# Tuning a minibinder against a Corynebacterium thioesterase domain

The target, a thioesterase domain-containing protein from Corynebacterium: MEIINWYRKASERDLSADELDVLNGQKVGLAGHLGIEFSALGPESAAARLEVGREHLQPAGLVNGGVFASIGETVASVAGIVRAGGVAVVGVNNDTNFIRSVRSGVIEATAEPIQLGRRTQLWRVDMRNEDRLAAQTILRTMVVG

The starting binder, 80 residues long: MDEFERLREEIKEEVRELIRAVVSDPDRRRRLYDDLIEDIDDVVDFYRRRAASGYDRERALAAIQRFRQDLRAALAALAN

A model of the two together, with the target as the first chain:
């Protein structure tokens, strides 16, 4: 199933754990290369996780800031696509604050809408490690379709 | 006219001109403009209400200006 069809299905109902396993197994694009996996996706929810590995670390052994920005971009963009009924969105501005360093473990991300318009969307993605806030993205997107 | 209303009208006019410049189909122009007019009104109203309830007025106006900049960037990306 093409990935856009998963997002369209998610616009109608929460995806099951089995459906999320299939979606995550497709390893599409940058998100797939980084190992970002959705843990919830549906009309009112978008959450993902990333298991920190060596490829995510900057030379001093901390998760690279760009990884947080990429998680935020992915989760908020997909939340935006789902909320638009499976219609494509483009990122307009990604403002990611780095709050606490991460060395290992899992980064868990959740997206919440700040403002949803006909075309423009503003999303907040909180990223936590060991239940502590590590980063936060504010992403503005626009529905293009 | 207060500053929020001035910005509202300025952004609407700029969006109208940008859409005309980057979208050639008249029906697509009209649909996009109608959608964005609602978004502009929603954003301006949101920050106007926050400023009235004690949120820093200059921060509210700056947030609307950031939205304006983001709209310009998004519309410019449609040029093709």
């Amino acid at each position: 199933m093409e990935i856009i069809n998963w997002y369209r299905k998610a616009s109608e109902r929460d995806l099951s754990a089995d459906e999320l396993d299939v979606l995550n197994g497709q390893k599409v694009g940058l998100a797939g290369h980084l190992g970002i996996e959705f843990s919830a996706l549906g009309p009112e929810s978008a959450a993902a996780r990333l298991e920190v590995g060596r490829e995510h670390l900057q030379p001093a052994g901390l998760v690279n800031g760009g990884v947080f920005a990429s998680i935020g971009e992915t989760v908020a963009s997909v939340a935006g696509i789902v909320r638009a009924g499976g219609v494509a969105v483009v990122g307009v501005n990604n403002d990611t604050n780095f709050i606490r360093s991460v060395r290992s473990g899992v980064i868990e991300a959740t997206a919440e809408p700040i403002q949803l318009g006909r075309r423009t969307q503003l999303w907040r993605v909180d990223m936590r490690n060991e239940d502590r806030l590590a980063a936060q993205t504010i992403l503005r997107t626009m529905v293009v379709g | 006219m207060d500053e929020f209303e001035r910005l509202r009208e300025e952004i609407k006019e700029e969006v109208r001109e940008l859409i005309r410049a980057v979208v050639s189909d008249p029906d697509r122009r009209r649909r996009l403009y109608d959608d964005l007019i609602e978004d502009i009104d929603d954003v301006v109203d949101f920050y106007r209400r926050r400023a009235a309830s004690g949120y820093d007025r200059e921060r509210a106006l700056a947030a609307i200006q950031r939205f304006r900049q983001d709209l310009r960037a998004a519309l410019a990306a449609l040029a093709n």

The site combined a loop of the target, G117–R119, with neighbouring strands carrying V92, N93, Q115, T120, R140 and M142. Binder helix 2 lay along the loop, and helix 3 crossed the strands.

All structures and outcomes here were computed, with no affinities measured. Each mutant was made from, and compared with, the best design so far, called the parent.

## The G117–T120 stretch

The first mutation was D39N. The binder's D39 sat against target G117 and R118, hydrogen-bonding to the backbone of R118, R119 and T120 and to the T120 side chain. Predicted affinity fell sharply, and the mutant could not be placed reliably. Asparagine keeps the shape but loses the charge, suggesting that this run of backbone NH groups needed a carboxylate.

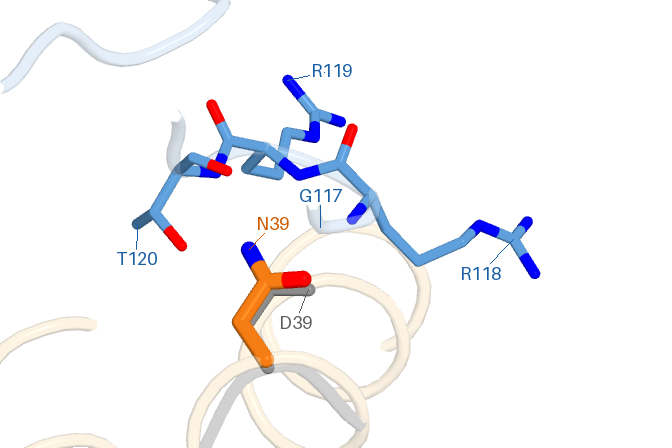
D39N laid onto the parent's pose beside target G117–T120, with the old side chain gray, the new one orange and target residues blue. The close-ups each come from a single predicted structure, whose polar contacts are dashed; the description keeps to bonds found in a majority of the models.

D39Q put a longer amide in place of the same backbone-binding aspartate. It was judged likely to be very detrimental to binding, and no dependable pose emerged. Extra reach apparently could not substitute for a short, charged group.

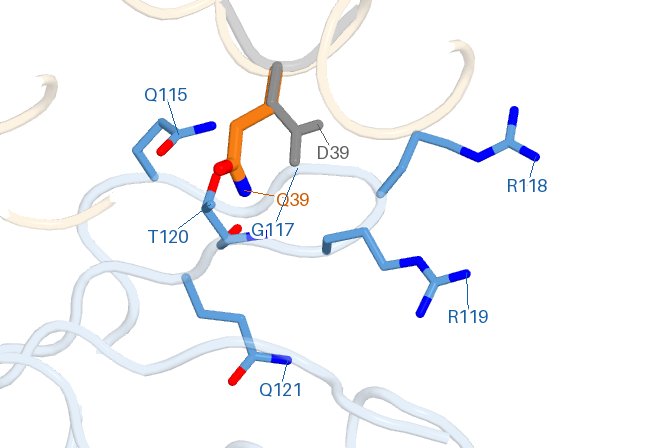
D39Q laid onto the parent's pose, with target Q115 and G117–Q121.

L36V, E38Q and F67I came together. On the binder, L36 had rested on target R119 and M142, E38 had formed a salt bridge with R118, and F67 had lain against T120 and R140. The trio was expected to weaken the complex greatly, and its placement was uncertain. Smaller hydrophobic side chains and a missing charge could each have contributed.

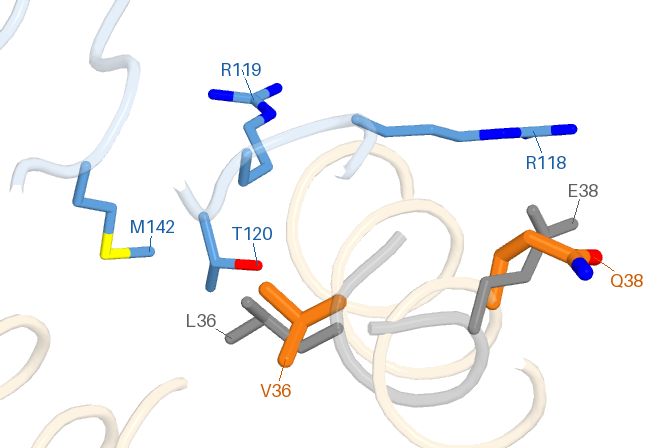
L36V and E38Q with target R118, R119, T120 and M142.

D39E lengthened the loop-binding aspartate, while Q69E changed a helix 3 residue with no lasting target contact. This mutant was predicted to bind far more loosely, without a settled pose. Glutamate kept the charge at 39, so its extra methylene may have misplaced the carboxylate, though Q69E could not be excluded.

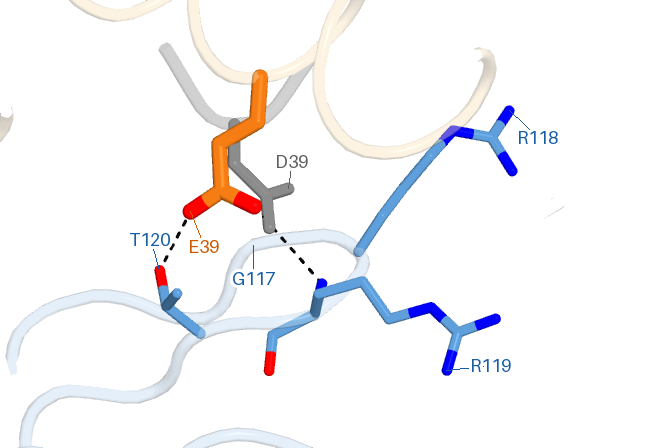
D39E beside target G117–T120.

## Packing around T120 and M142

F67Q replaced the binder ring that lay against target T120 and R140. With it introduced, modelled binding weakened drastically, and the binder's position became unclear. A flat aromatic face can cover a threonine methyl and lie along an arginine, which a flexible amide probably did poorly.

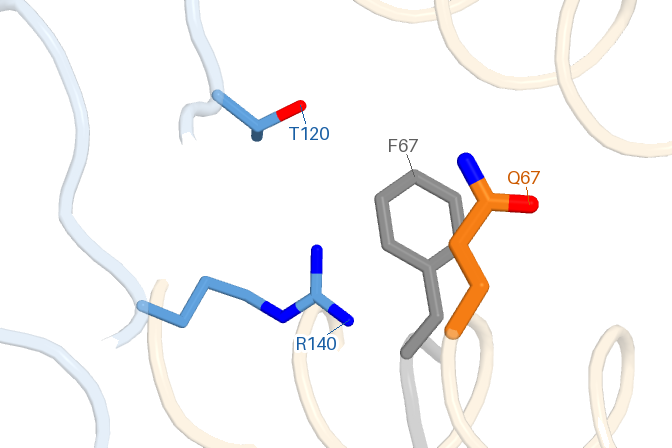
F67Q with target T120 and R140.

The next mutant combined D39L, R66L and D70N. Binder D39 had held the loop, R66 had no persistent contact, and D70 had touched target V92 and paired with R140. Carrying all three, the binder was severely impaired in predicted binding and had no trustworthy pose. Leucine's side chain cannot hydrogen-bond, which might have been enough, but the R140 charge partner disappeared too.

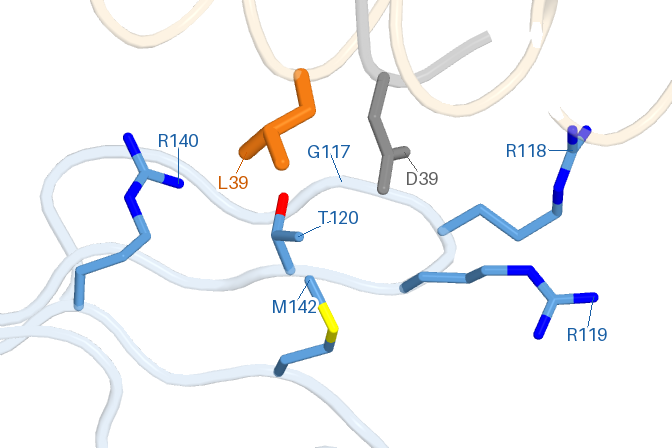
D39L with target G117–T120, R140 and M142.

L36G removed the binder side chain resting on target R119 and M142. Computed affinity dropped steeply, with no convincing placement. Glycine probably left a gap beside the aliphatic stem of R119, and it may also have loosened helix 2.

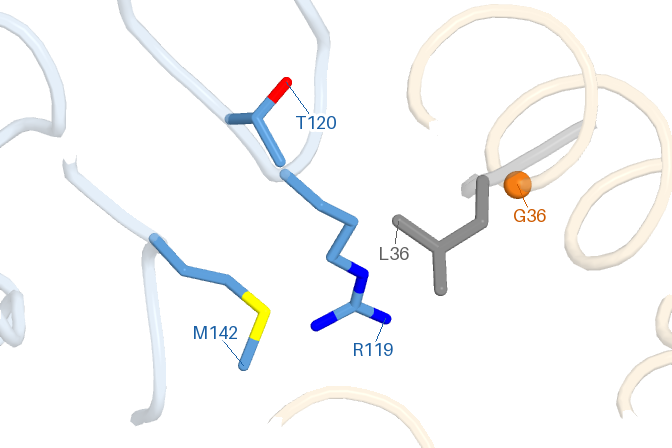
L36G with target R119, T120 and M142.

A74Y enlarged a binder alanine that touched target V92. It was predicted to be roughly neutral for binding, so the parent stayed. The tyrosine lay against M142 instead and hydrogen-bonded to the V143 backbone, while binder D39 and V43 gained packing with T120 and Q115, respectively. There seemed to be room for a ring, but the added contacts brought no evident benefit.

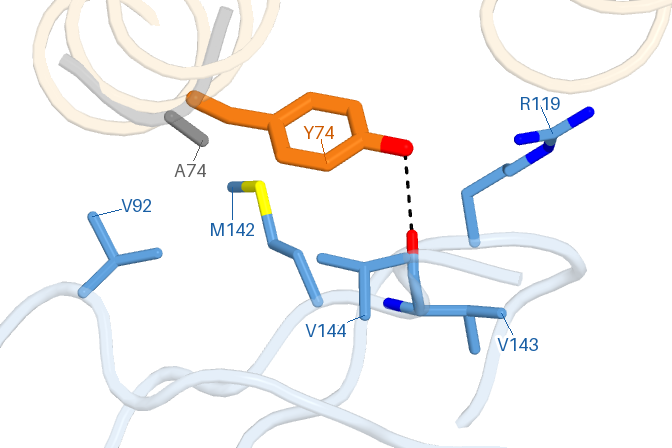
A74Y with target V92, R119 and M142–V144.

L32A and F67T shortened the binder residues lying against target R119 and against T120 and R140, respectively. The pair was expected to leave a much weaker complex, and no clear pose was found. Losing the ring fitted the F67Q result, although reduced cover over R119 may have mattered as well.

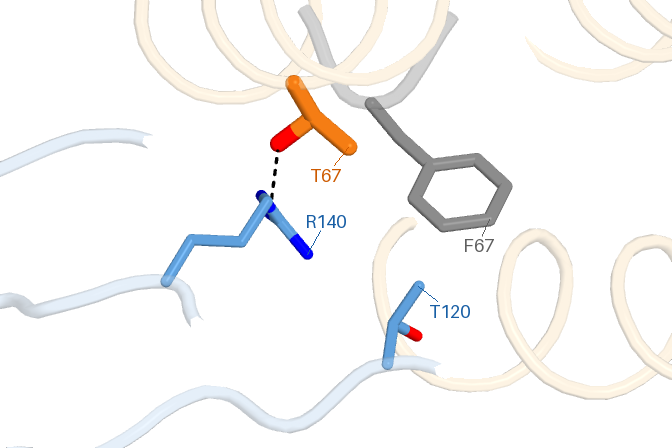
F67T with target T120 and R140.

## Helix 3 along V92, N93 and R140

A73T and A74G changed adjacent binder alanines, of which only A74 had steadily touched target V92. The mutant was predicted to bind more tightly and became the parent. T73 now sat against V92, while G74 only grazed V92 and M142. Threonine's branched side chain may have suited the valine better, but neither mutation was tested alone.

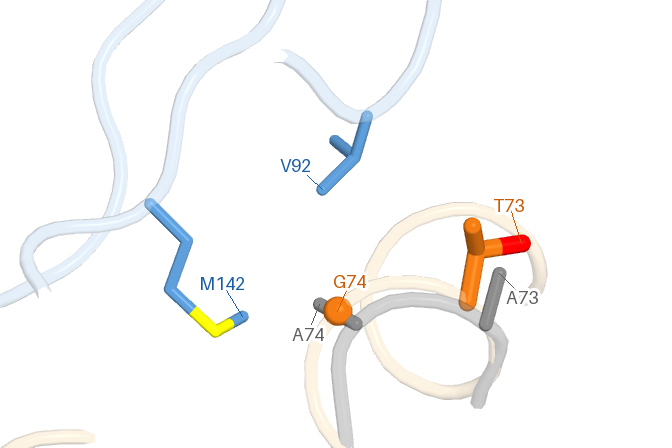
A73T and A74G with target V92 and M142.

R66Q and A76R altered two helix 3 residues that lacked regular target contacts. With both introduced, modelled binding improved, and they were carried forward. Q66 brushed target N93, R76 still made no steady contact, and binder D70 gained packing and a hydrogen bond with N93. Removing a nearby arginine might have freed D70 to engage the target, though A76R's share was unknown.

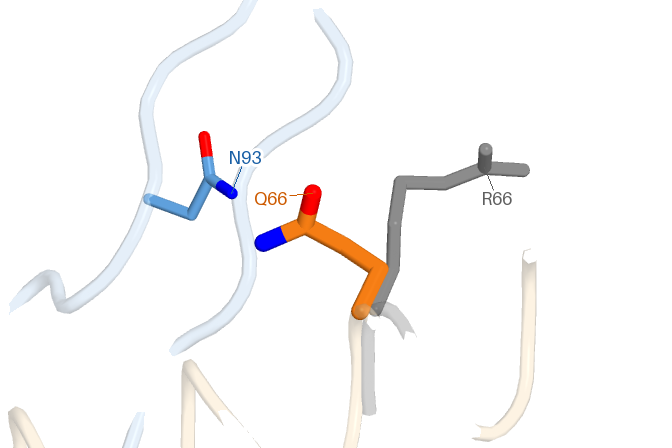
R66Q beside target N93.

V43A and D70N followed. Binder V43 had only skimmed target Q115, whereas D70 touched V92, hydrogen-bonded to N93 and formed a salt bridge with R140. Carrying the pair, the binder was greatly impaired in predicted binding. A43 still skimmed Q115, and N70 stayed against V92 and R140. However, a neutral hydrogen bond replaced the salt bridge, and the N93 contacts vanished. That made D70N the likelier cause, without isolating it.

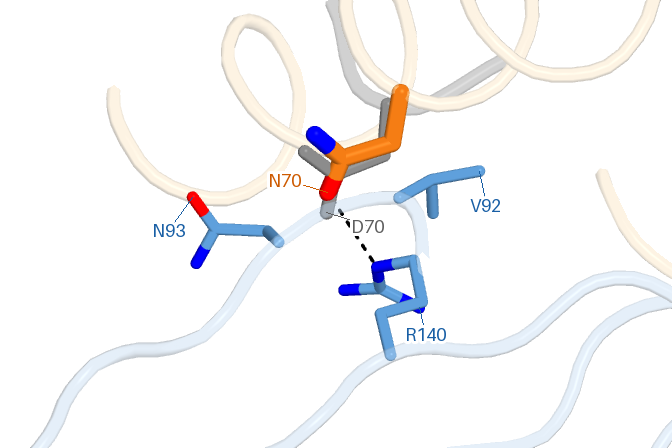
D70N with target V92, N93 and R140.

R28T changed a binder arginine that lightly touched target G145, and F67E replaced the ring against T120 and R140. Predicted affinity worsened dramatically, leaving no reliable pose. Glutamate could in principle pair with R140, but it presumably could not replace the ring's packing. R28T's effect was not separable.

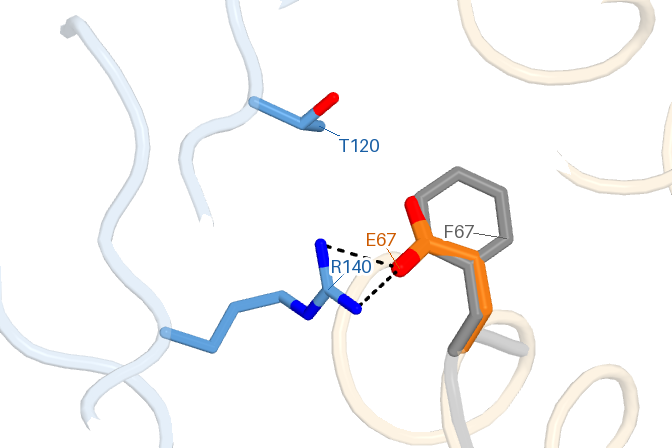
F67E with target T120 and R140.

F67H offered T120 and R140 a different ring, alongside Q69R at a binder position without a stable contact. The combination was judged likely to be highly detrimental to binding, and its pose was unresolved. Histidine may have been too small and polar to stand in for phenylalanine, although Q69R also added positive charge to a binder facing several arginines.

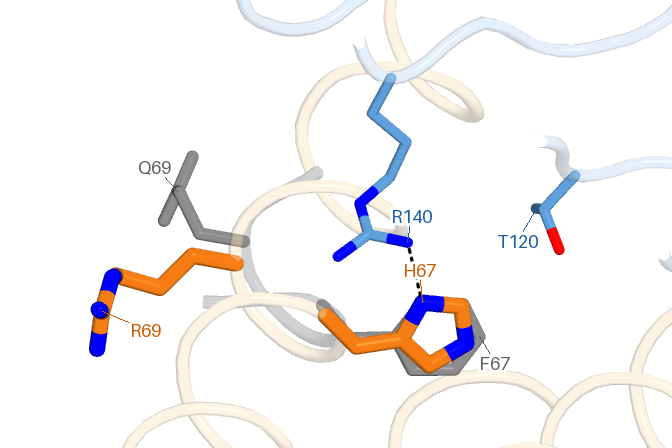
F67H and Q69R with target T120 and R140.

## The Q115 and M142 edges

F46L trimmed a helix 2 residue that made only glancing contact with target Q115. It was expected to strengthen the complex, and this mutant became the parent. L46 grazed I114 and Q115, and binder V43 settled against Q115, while binder L36 and L75 lost their packing with M142. The smaller side chain may have let helix 2 sit more comfortably, though this exchange of contacts did not clearly explain the gain.

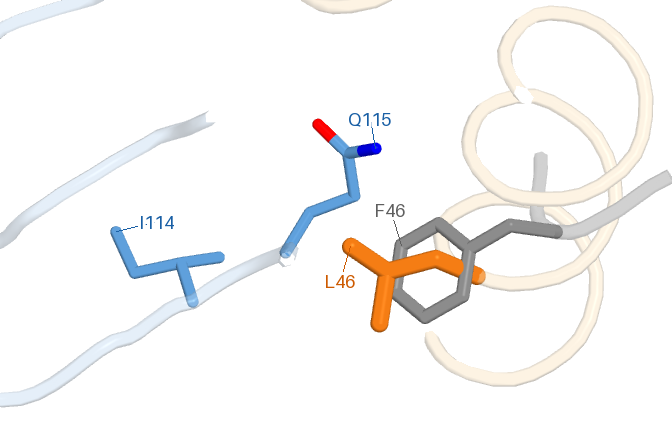
F46L with target I114 and Q115.

L71H and G74Y changed binder residues that had lightly touched the target, L71 at T120 and G74 at V92 and M142. The mutant was predicted to bind much more loosely. Both rings met M142, Y74 hydrogen-bonded to the V143 backbone, and binder D39 gained packing with T120, but D70 lost its hold on N93. Tyrosine at 74 had been tolerated in the starting design, so the polar histidine, or crowding between the rings, may have displaced helix 3.

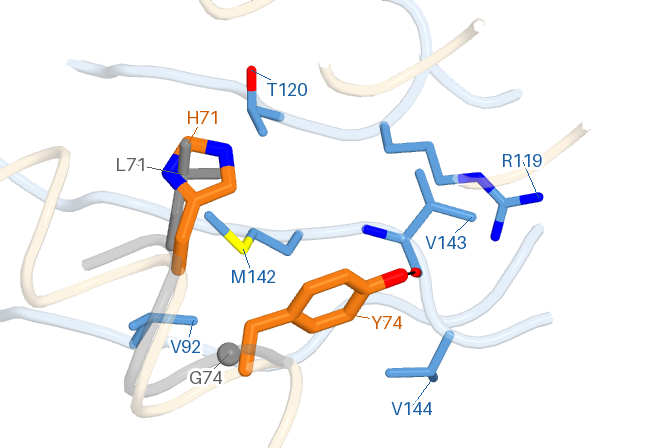
L71H and G74Y with target V92, R119, T120 and M142–V144.

R31E, Y55E and L75D added acids to the binder. R31 and Y55 had no consistent target contact, and L75 had just brushed M142. With these introduced, computed binding improved, and all three were kept. None of the new residues touched the target steadily. Binder L78 now lay against M142, while binder R28 came close to the like-charged R119. A more negative binder may have suited this arginine-rich site, but the direct contacts explained little.

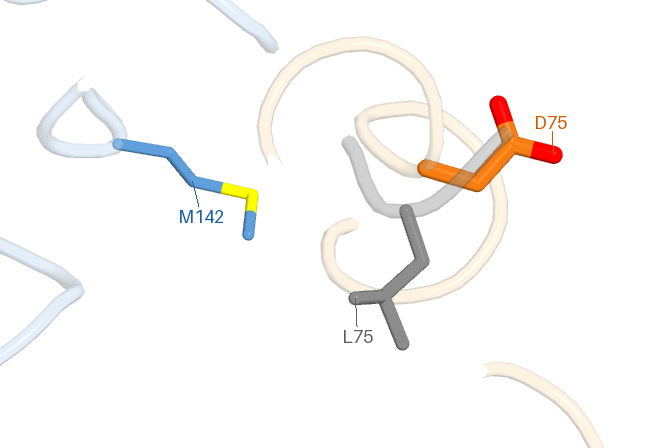
L75D near target M142.

## What this target wants

That mutant was the best design overall, with a confidently modelled interface and far better predicted binding than the start. It carried R31E, F46L, Y55E, R66Q, A73T, A74G, L75D and A76R.

Its sequence: MDEFERLREEIKEEVRELIRAVVSDPDRRRELYDDLIEDIDDVVDLYRRRAASGEDRERALAAIQQFRQDLRTGDRALAN

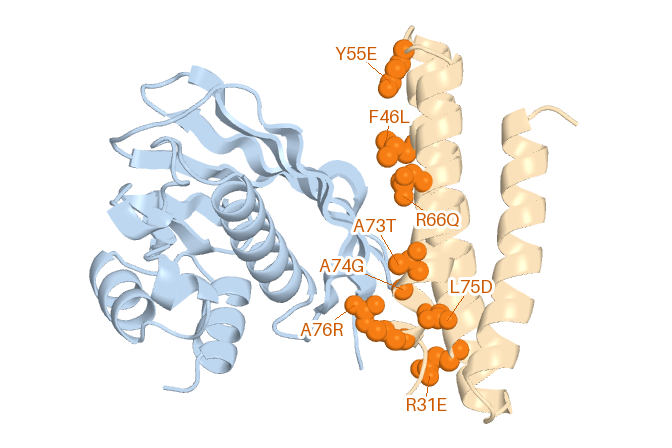
The final complex, with the target pale blue, the binder pale orange and side chains that differ from the start as orange spheres.

The predictions favored a short carboxylate at binder position 39 against the target's R118–T120 backbone, phenylalanine at 67 over T120 and R140, and leucine at 36 against R119. They also favored an acid at 70 to engage R140 and N93, although that position was only changed in combination. Binder L32 on R119, and D35 and E38 pairing with R118, persisted throughout without being tested individually.

At the edges, the models preferred leucine to phenylalanine at 46, threonine at 73 together with glycine at 74, and groups of mutations that removed the arginine at 66 or added peripheral acids. They argued against neutralizing or lengthening D39, shrinking L36, making F67 smaller or more polar, and combining histidine at 71 with tyrosine at 74.